# Mutating a minibinder against a mycobacterial superoxide dismutase

The target is superoxide dismutase from Mycobacteriaceae.

Target sequence: MPDNAFDPSSLEVPKAADLRRAVEAVLLYRDQDISGVGMVLDEAAAEHRTTHVVAALLFLLNRELDQQARFHGEDAVVGALRTMIAAVAATEEDD

Starting binder sequence: NKSKEEQIEELMEKSLENFINFVKKFKKENGLEGVDSEEVRLYDEALGLLFIVDFLIKKFKILSQ

A model of the two together, with the target as the first chain:
């Protein structure tokens, strides 16, 4: 109901910069640029927006999963993610 | 002449090893080794998402060949 005024500028409101930083981090990670990823995350942290960059990364991930589910089917995408979880869990046990 | 399945299995092994090494170097270069804070946990979440996105892009590139 419009009678309940929410302030859209609250900490929960996404900003374009959150998405820009998420995309920058993806490109830098793929380039193996450790310092670059650090700088992007530090810039977000300085603005208290690290959580929003994480949310933007989740948004990008979901868009990629949706697109790939269109080409290969939902079961194949979910199966690939479950295989990744199993591989990571095996690494955790070696700690 | 590796099958697509074999290529993807090798990709997962290499990607996970690369991610573990990336995080170790990241923590060392940024003075975050052994730091347990909310901010470092957020960095860990971001790094994990970067790994997953990168792996999926590479995997589907193999499937598209």
């Amino acid at each position: 109901m419009p009678d309940n005024a929410f302030d859209p500028s609250s900490l929960e409101v996404p900003k374009a910069a959150d998405l820009r930083r998420a995309v920058e981090a993806v490109l830098l990670y793929r380039d193996q640029d450790i310092s670059g990823v650090g700088m992007v995350l530090d810039e977000a942290a300085a603005e208290h927006r690290t959580t929003h960059v994480v949310a933007a990364l989740l948004f990008l991930l979901n868009r990629e999963l949706d697109q790939q589910a269109r080409f290969h089917g939902e079961d194949a995408v979910v199966g690939a993610l479950r295989t990744m979880i199993a591989a990571v869990a095996a690494t955790e046990e070696d700690d | 002449n590796k099958s697509k399945e074999e290529q993807i299995e090798e990709l997962m092994e290499k990607s996970l090893e690369n991610f573990i090494n990336f995080v170790k170097k990241f923590k060392k270069e940024n003075g975050l080794e052994g730091v347990d804070s909310e901010e470092v946990r957020l960095y860990d979440e971001a790094l994990g998402l970067l790994f997953i996105v990168d792996f999926l892009i590479k995997k589907f590139k193999i499937l598209s060949q």

All structures and effects on binding described here came from computational prediction and were not measured.

## The binder's first helix and adjoining loop

In trial 1, E29Q/N30K was predicted to strengthen binding relative to the starting design. Binder Q29 kept the glutamate's contact with target I34 and added a hydrogen bond to target S35. Where N30 had only grazed the target, the longer, positively charged K30 lay against its G38 and formed a salt bridge with its D42. Either mutation could have supplied the gain, and both were carried forward in the new reference.

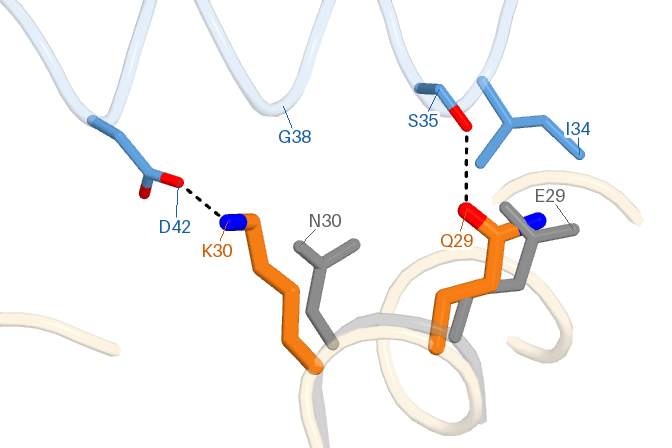
E29Q/N30K beside target I34, S35, G38 and D42, with old side chains in gray, new ones in orange and target residues in blue. Each close-up shows one of several predicted models, with close polar atoms joined by dashes; the text goes by what most predictions agree on, which may be fewer bonds.

The loop mutation D36E, in trial 2, left predicted binding essentially unchanged and was not kept. Neither acidic side chain made lasting contact with the target, which probably explains the indifference.

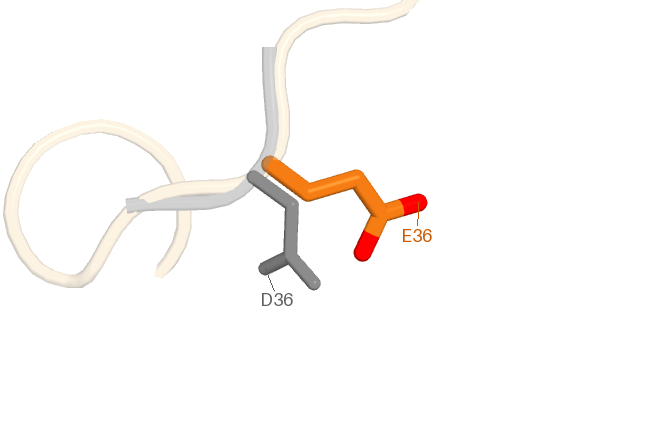
D36E, with no target residue near enough to be drawn.

Trial 3, N18S/F19M, was strongly disfavored by the calculation. Binder S18 still hydrogen-bonded to target Q32, and M19, like the phenylalanine, only brushed target Y29. Farther away, binder M12 lost target T83 and binder K59 lost its hydrogen bond to target Q68. The local contacts did not explain so large a decline.

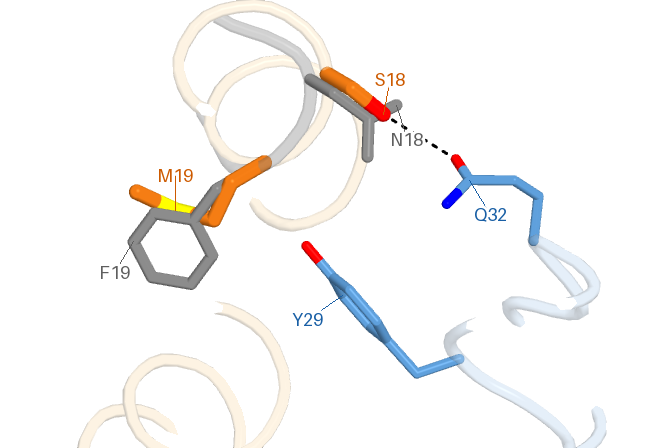
N18S/F19M beside target Y29 and Q32.

K25Q made no appreciable difference to the calculation in trial 4, so the reference stood. Glutamine rested against target I34 as lysine had, suggesting that this contact did not need a positive charge.

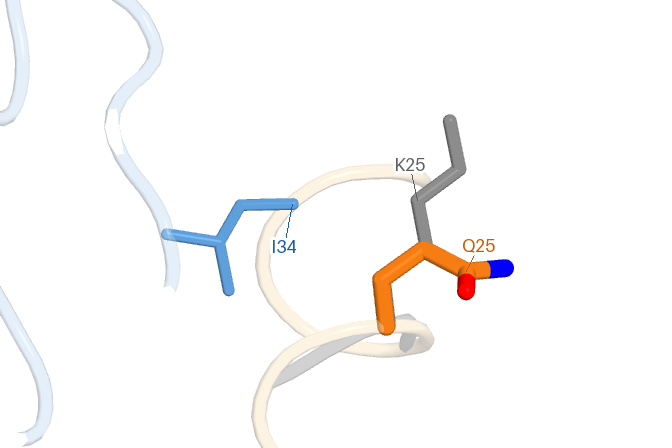
K25Q beside target I34.

## Along the binder's second helix

In trial 5, Y43H was predicted to diminish binding. Binder Y43 had packed against target L41, A45 and T50 and hydrogen-bonded to target D42. Of these partners, histidine retained only L41, probably because its smaller ring could not span the same surface or replace the tyrosine hydroxyl.

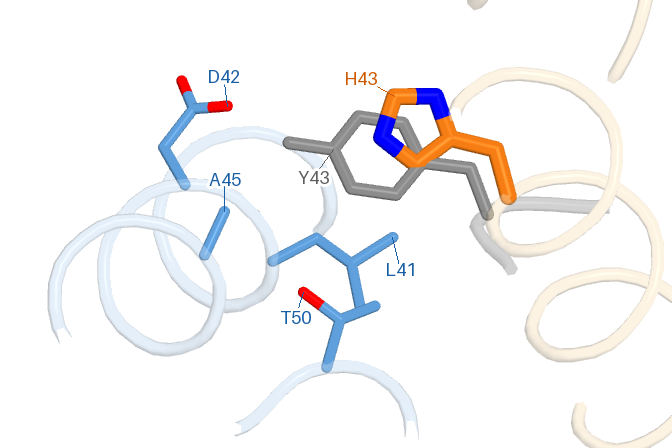
Y43H beside target L41, D42, A45 and T50.

The calculation also disfavored F60L in trial 6. Binder F60 had touched target Q68, F71 and H72, whereas leucine no longer reached F71. Losing contact between the aromatic rings was a plausible cause.

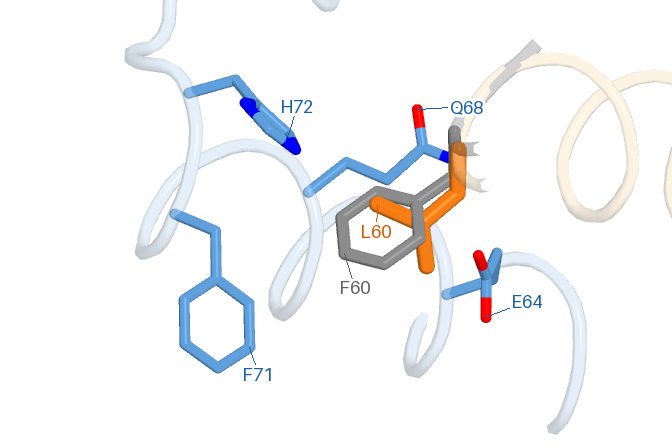
F60L beside target E64, Q68, F71 and H72.

Trial 7, K58E/F60L, was predicted to bind about as well as the reference and did not replace it. Binder L60 again missed target F71. However, E58 formed a salt bridge with target R30, a like-charged residue that K58 had scarcely contacted. Comparison with trial 6 suggested that K58E offset the cost of F60L, although it was never tried alone.

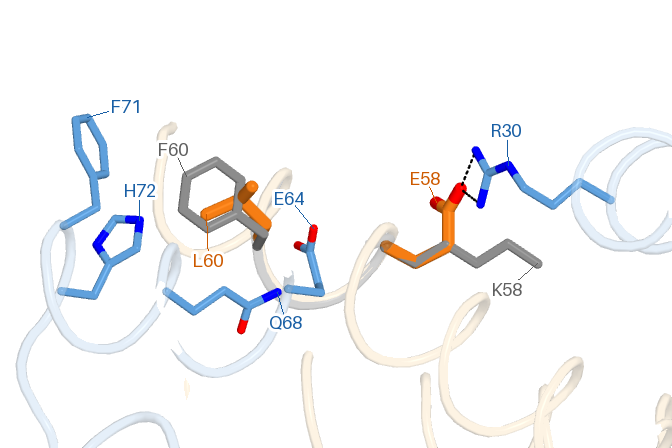
K58E/F60L beside target R30, E64, Q68, F71 and H72.

K30Q/I52Q, in trial 8, was predicted to weaken binding greatly. The variant could not be placed reliably on the target, so its contacts were unknown. In the reference, binder K30 had paired with target D42, and binder I52 had sat against target L61 and M84. Removing the charge, putting a polar amide on that hydrophobic patch, or both could have been responsible.

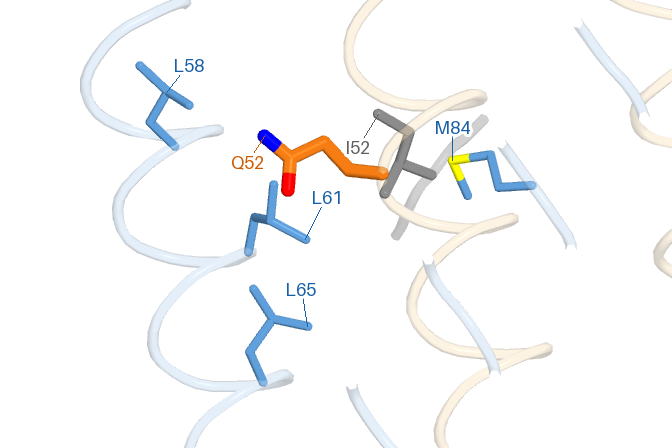
I52Q beside target L58, L61, L65 and M84, with the variant superimposed on the earlier design's pose.

In trial 9, the calculation heavily disfavored E39F. Phenylalanine packed against target A45, which binder E39 had barely reached, while binder M12 lost target T83. These changes did not readily explain the penalty, though a large hydrophobic ring may have been ill suited to this peripheral site.

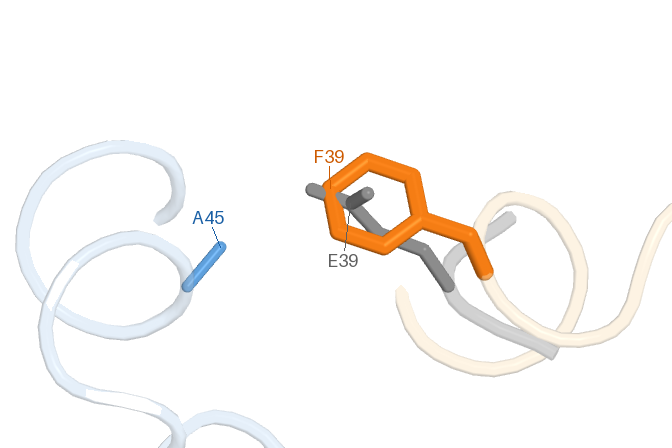
E39F beside target A45.

A46S was predicted to diminish binding sharply in trial 10. Serine touched target L41 just as alanine had, but neighboring contacts shifted: binder Y43 lost target T50 and binder E45 lost target V54. A hydroxyl was probably costly against this largely nonpolar surface, and serine is also less favorable than alanine in a helix.

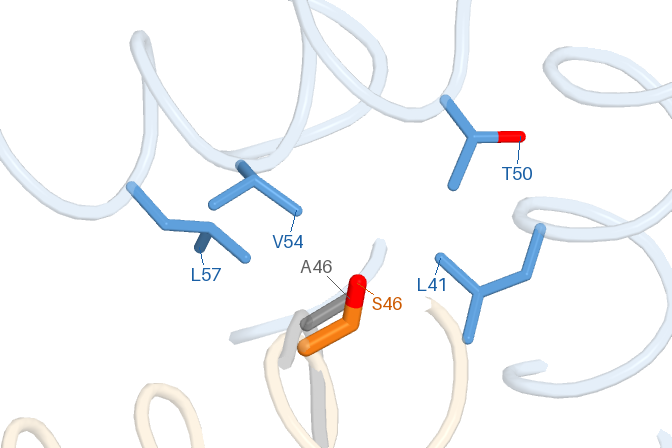
A46S beside target L41, T50, V54 and L57.

## The target surface from Y29 to V54

Trial 11, F22D, was predicted to weaken binding severely. The binder's F22, on its first helix, had spread over target Y29, Q32, D33, I34 and V37, and aspartate kept only I34. Binder F26 also came away from target V37 and L41. The broad ring appeared to support packing that a short, charged side chain could not sustain.

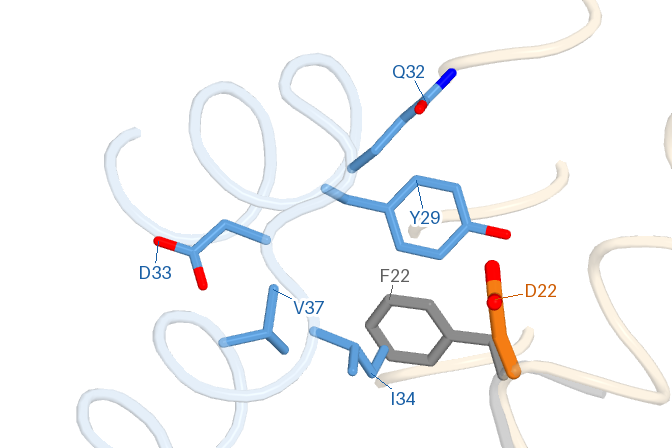
F22D beside target Y29, Q32, D33, I34 and V37.

In trial 12, A46R/I52W was strongly disfavored by the calculation. Binder R46 extended beyond target L41 to T50 and V54, while W52 kept target M84 but lost L61. Binder M12 and L16 both lost target A87. The bulkier side chains may have disturbed the fit, but their effects could not be separated. Together with A46S, the result was consistent with position 46 preferring a small, nonpolar residue.

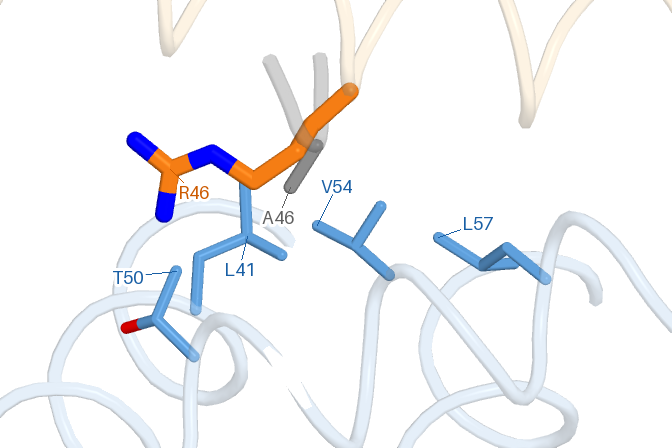
A46R beside target L41, T50, V54 and L57.

Y43D was predicted to diminish binding in trial 13. Aspartate only skimmed target L41, giving up the tyrosine's packing and its hydrogen bond to target D42. Charge repulsion with D42 was possible, but the decline with histidine as well pointed to the lost reach of tyrosine as a shared cause.

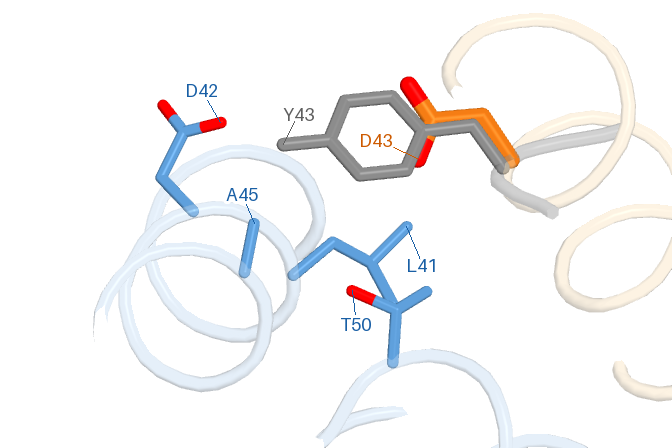
Y43D beside target L41, D42, A45 and T50.

In trial 14, F22L was predicted to weaken binding, though less than F22D had. Leucine preserved contact with target Y29 and I34 but lost Q32, D33 and V37, and binder F26 again lost V37. Hydrophobic character thus seemed to replace only part of what the aromatic ring provided.

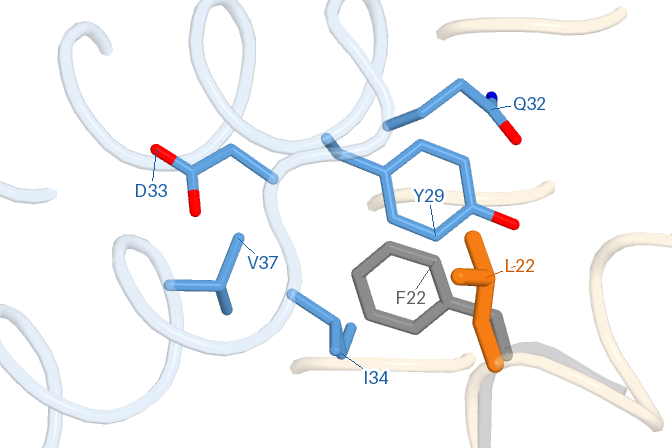
F22L beside target Y29, Q32, D33, I34 and V37.

## The target's hydrophobic surfaces around L57 and M84

M12K/L50A, in trial 15, was predicted to diminish binding greatly. Binder M12 had covered target T83, M84 and A87, but the charged lysine held only T83. Shortening binder L50 to alanine preserved contact with target V26 and Y29 and removed it from A25 and L57. Each mutation reduced hydrophobic packing, so the loss could not be assigned to either alone.

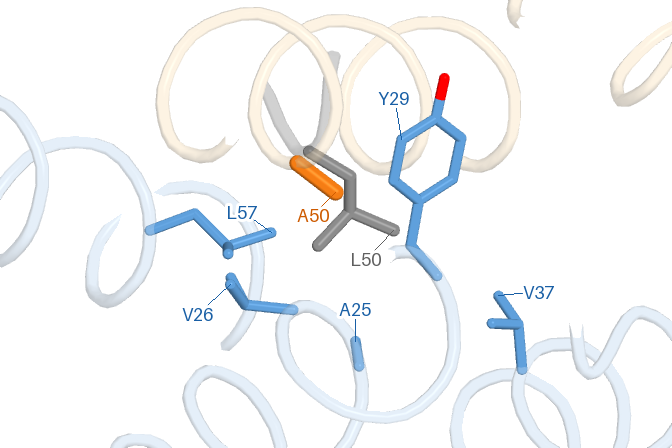
L50A beside target A25, V26, Y29, V37 and L57.

In trial 16, V53I was predicted to boost binding, and the variant became the reference. Binder I53 touched target V26 and L61, as valine had, so no new partner accounted for the gain. The extra carbon may have filled the space between these hydrophobic residues more closely.

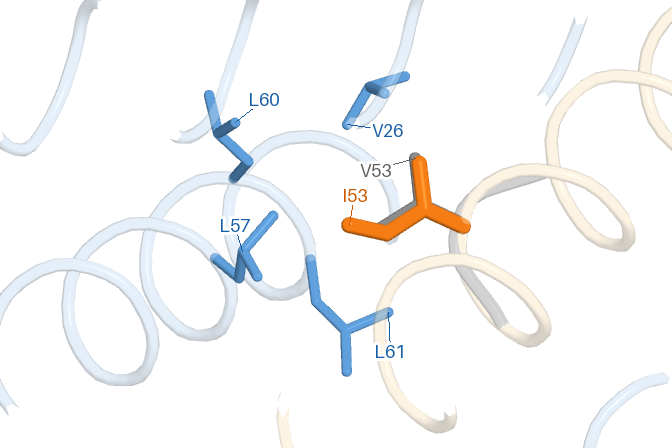
V53I beside target V26, L57, L60 and L61.

Trial 17, L49M/F55M, was disfavored relative to this new reference. Binder M49 kept target L57 and L58 but exchanged V54 for L61, and M55 stayed on target M84 in place of the phenylalanine. Binder Y43 also lost target A45 and T50. The flexible methionines may have held the interface less firmly, although neither was tested separately.

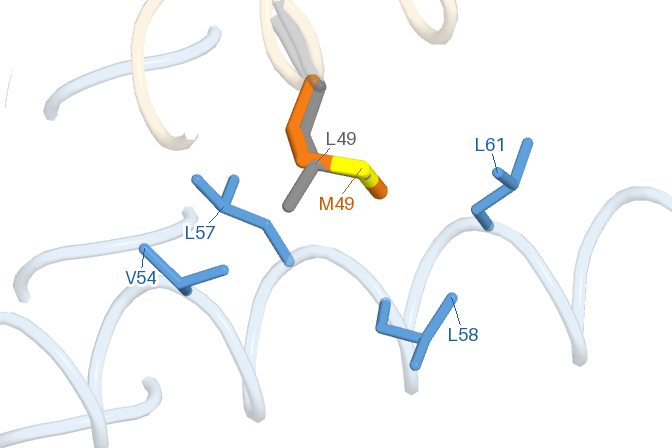
L49M beside target V54, L57, L58 and L61.

## The resulting interface

The best design overall was that of trial 16, carrying E29Q/N30K/V53I. Its interface was modelled with confidence, and the calculation favored it over the starting design by a large margin.

Final binder sequence: NKSKEEQIEELMEKSLENFINFVKKFKKQKGLEGVDSEEVRLYDEALGLLFIIDFLIKKFKILSQ

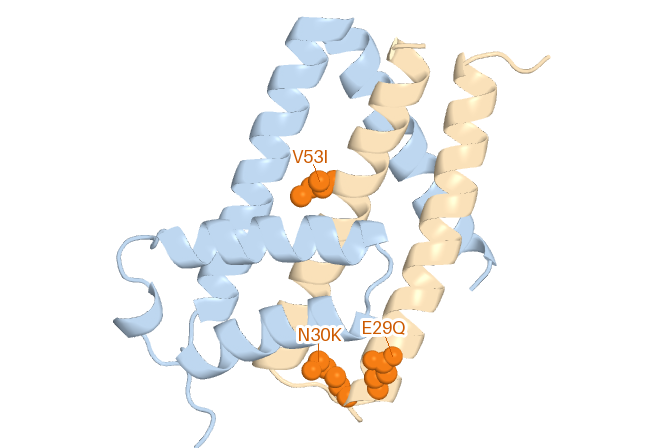
The whole final complex, with the target in pale blue, the binder in pale orange and side chains that differ from the start as orange spheres.

The predictions favored a closely fitted hydrophobic interface with aromatic residues at specific sites. Single mutations supported binder F22 over the target surface from Y29 to V37, Y43 against target L41 and D42, and F60 beside target F71. They also supported a small, nonpolar alanine at binder position 46 and isoleucine over valine at 53. Binder M12, L49, L50, I52 and F55 supplied further hydrophobic packing, but were changed only in pairs, so their individual importance remained uncertain.

Around this core, the calculation favored binder Q29 and K30 together, partnering target S35 and D42. Glutamate at binder position 58, facing target R30, appeared helpful alongside F60L, while positions 25 and 36 tolerated the substitutions tried. The predictions argued against shrinking the aromatic residues at binder positions 22, 43 and 60, placing polar or charged groups at its hydrophobic contacts, or introducing phenylalanine at 39.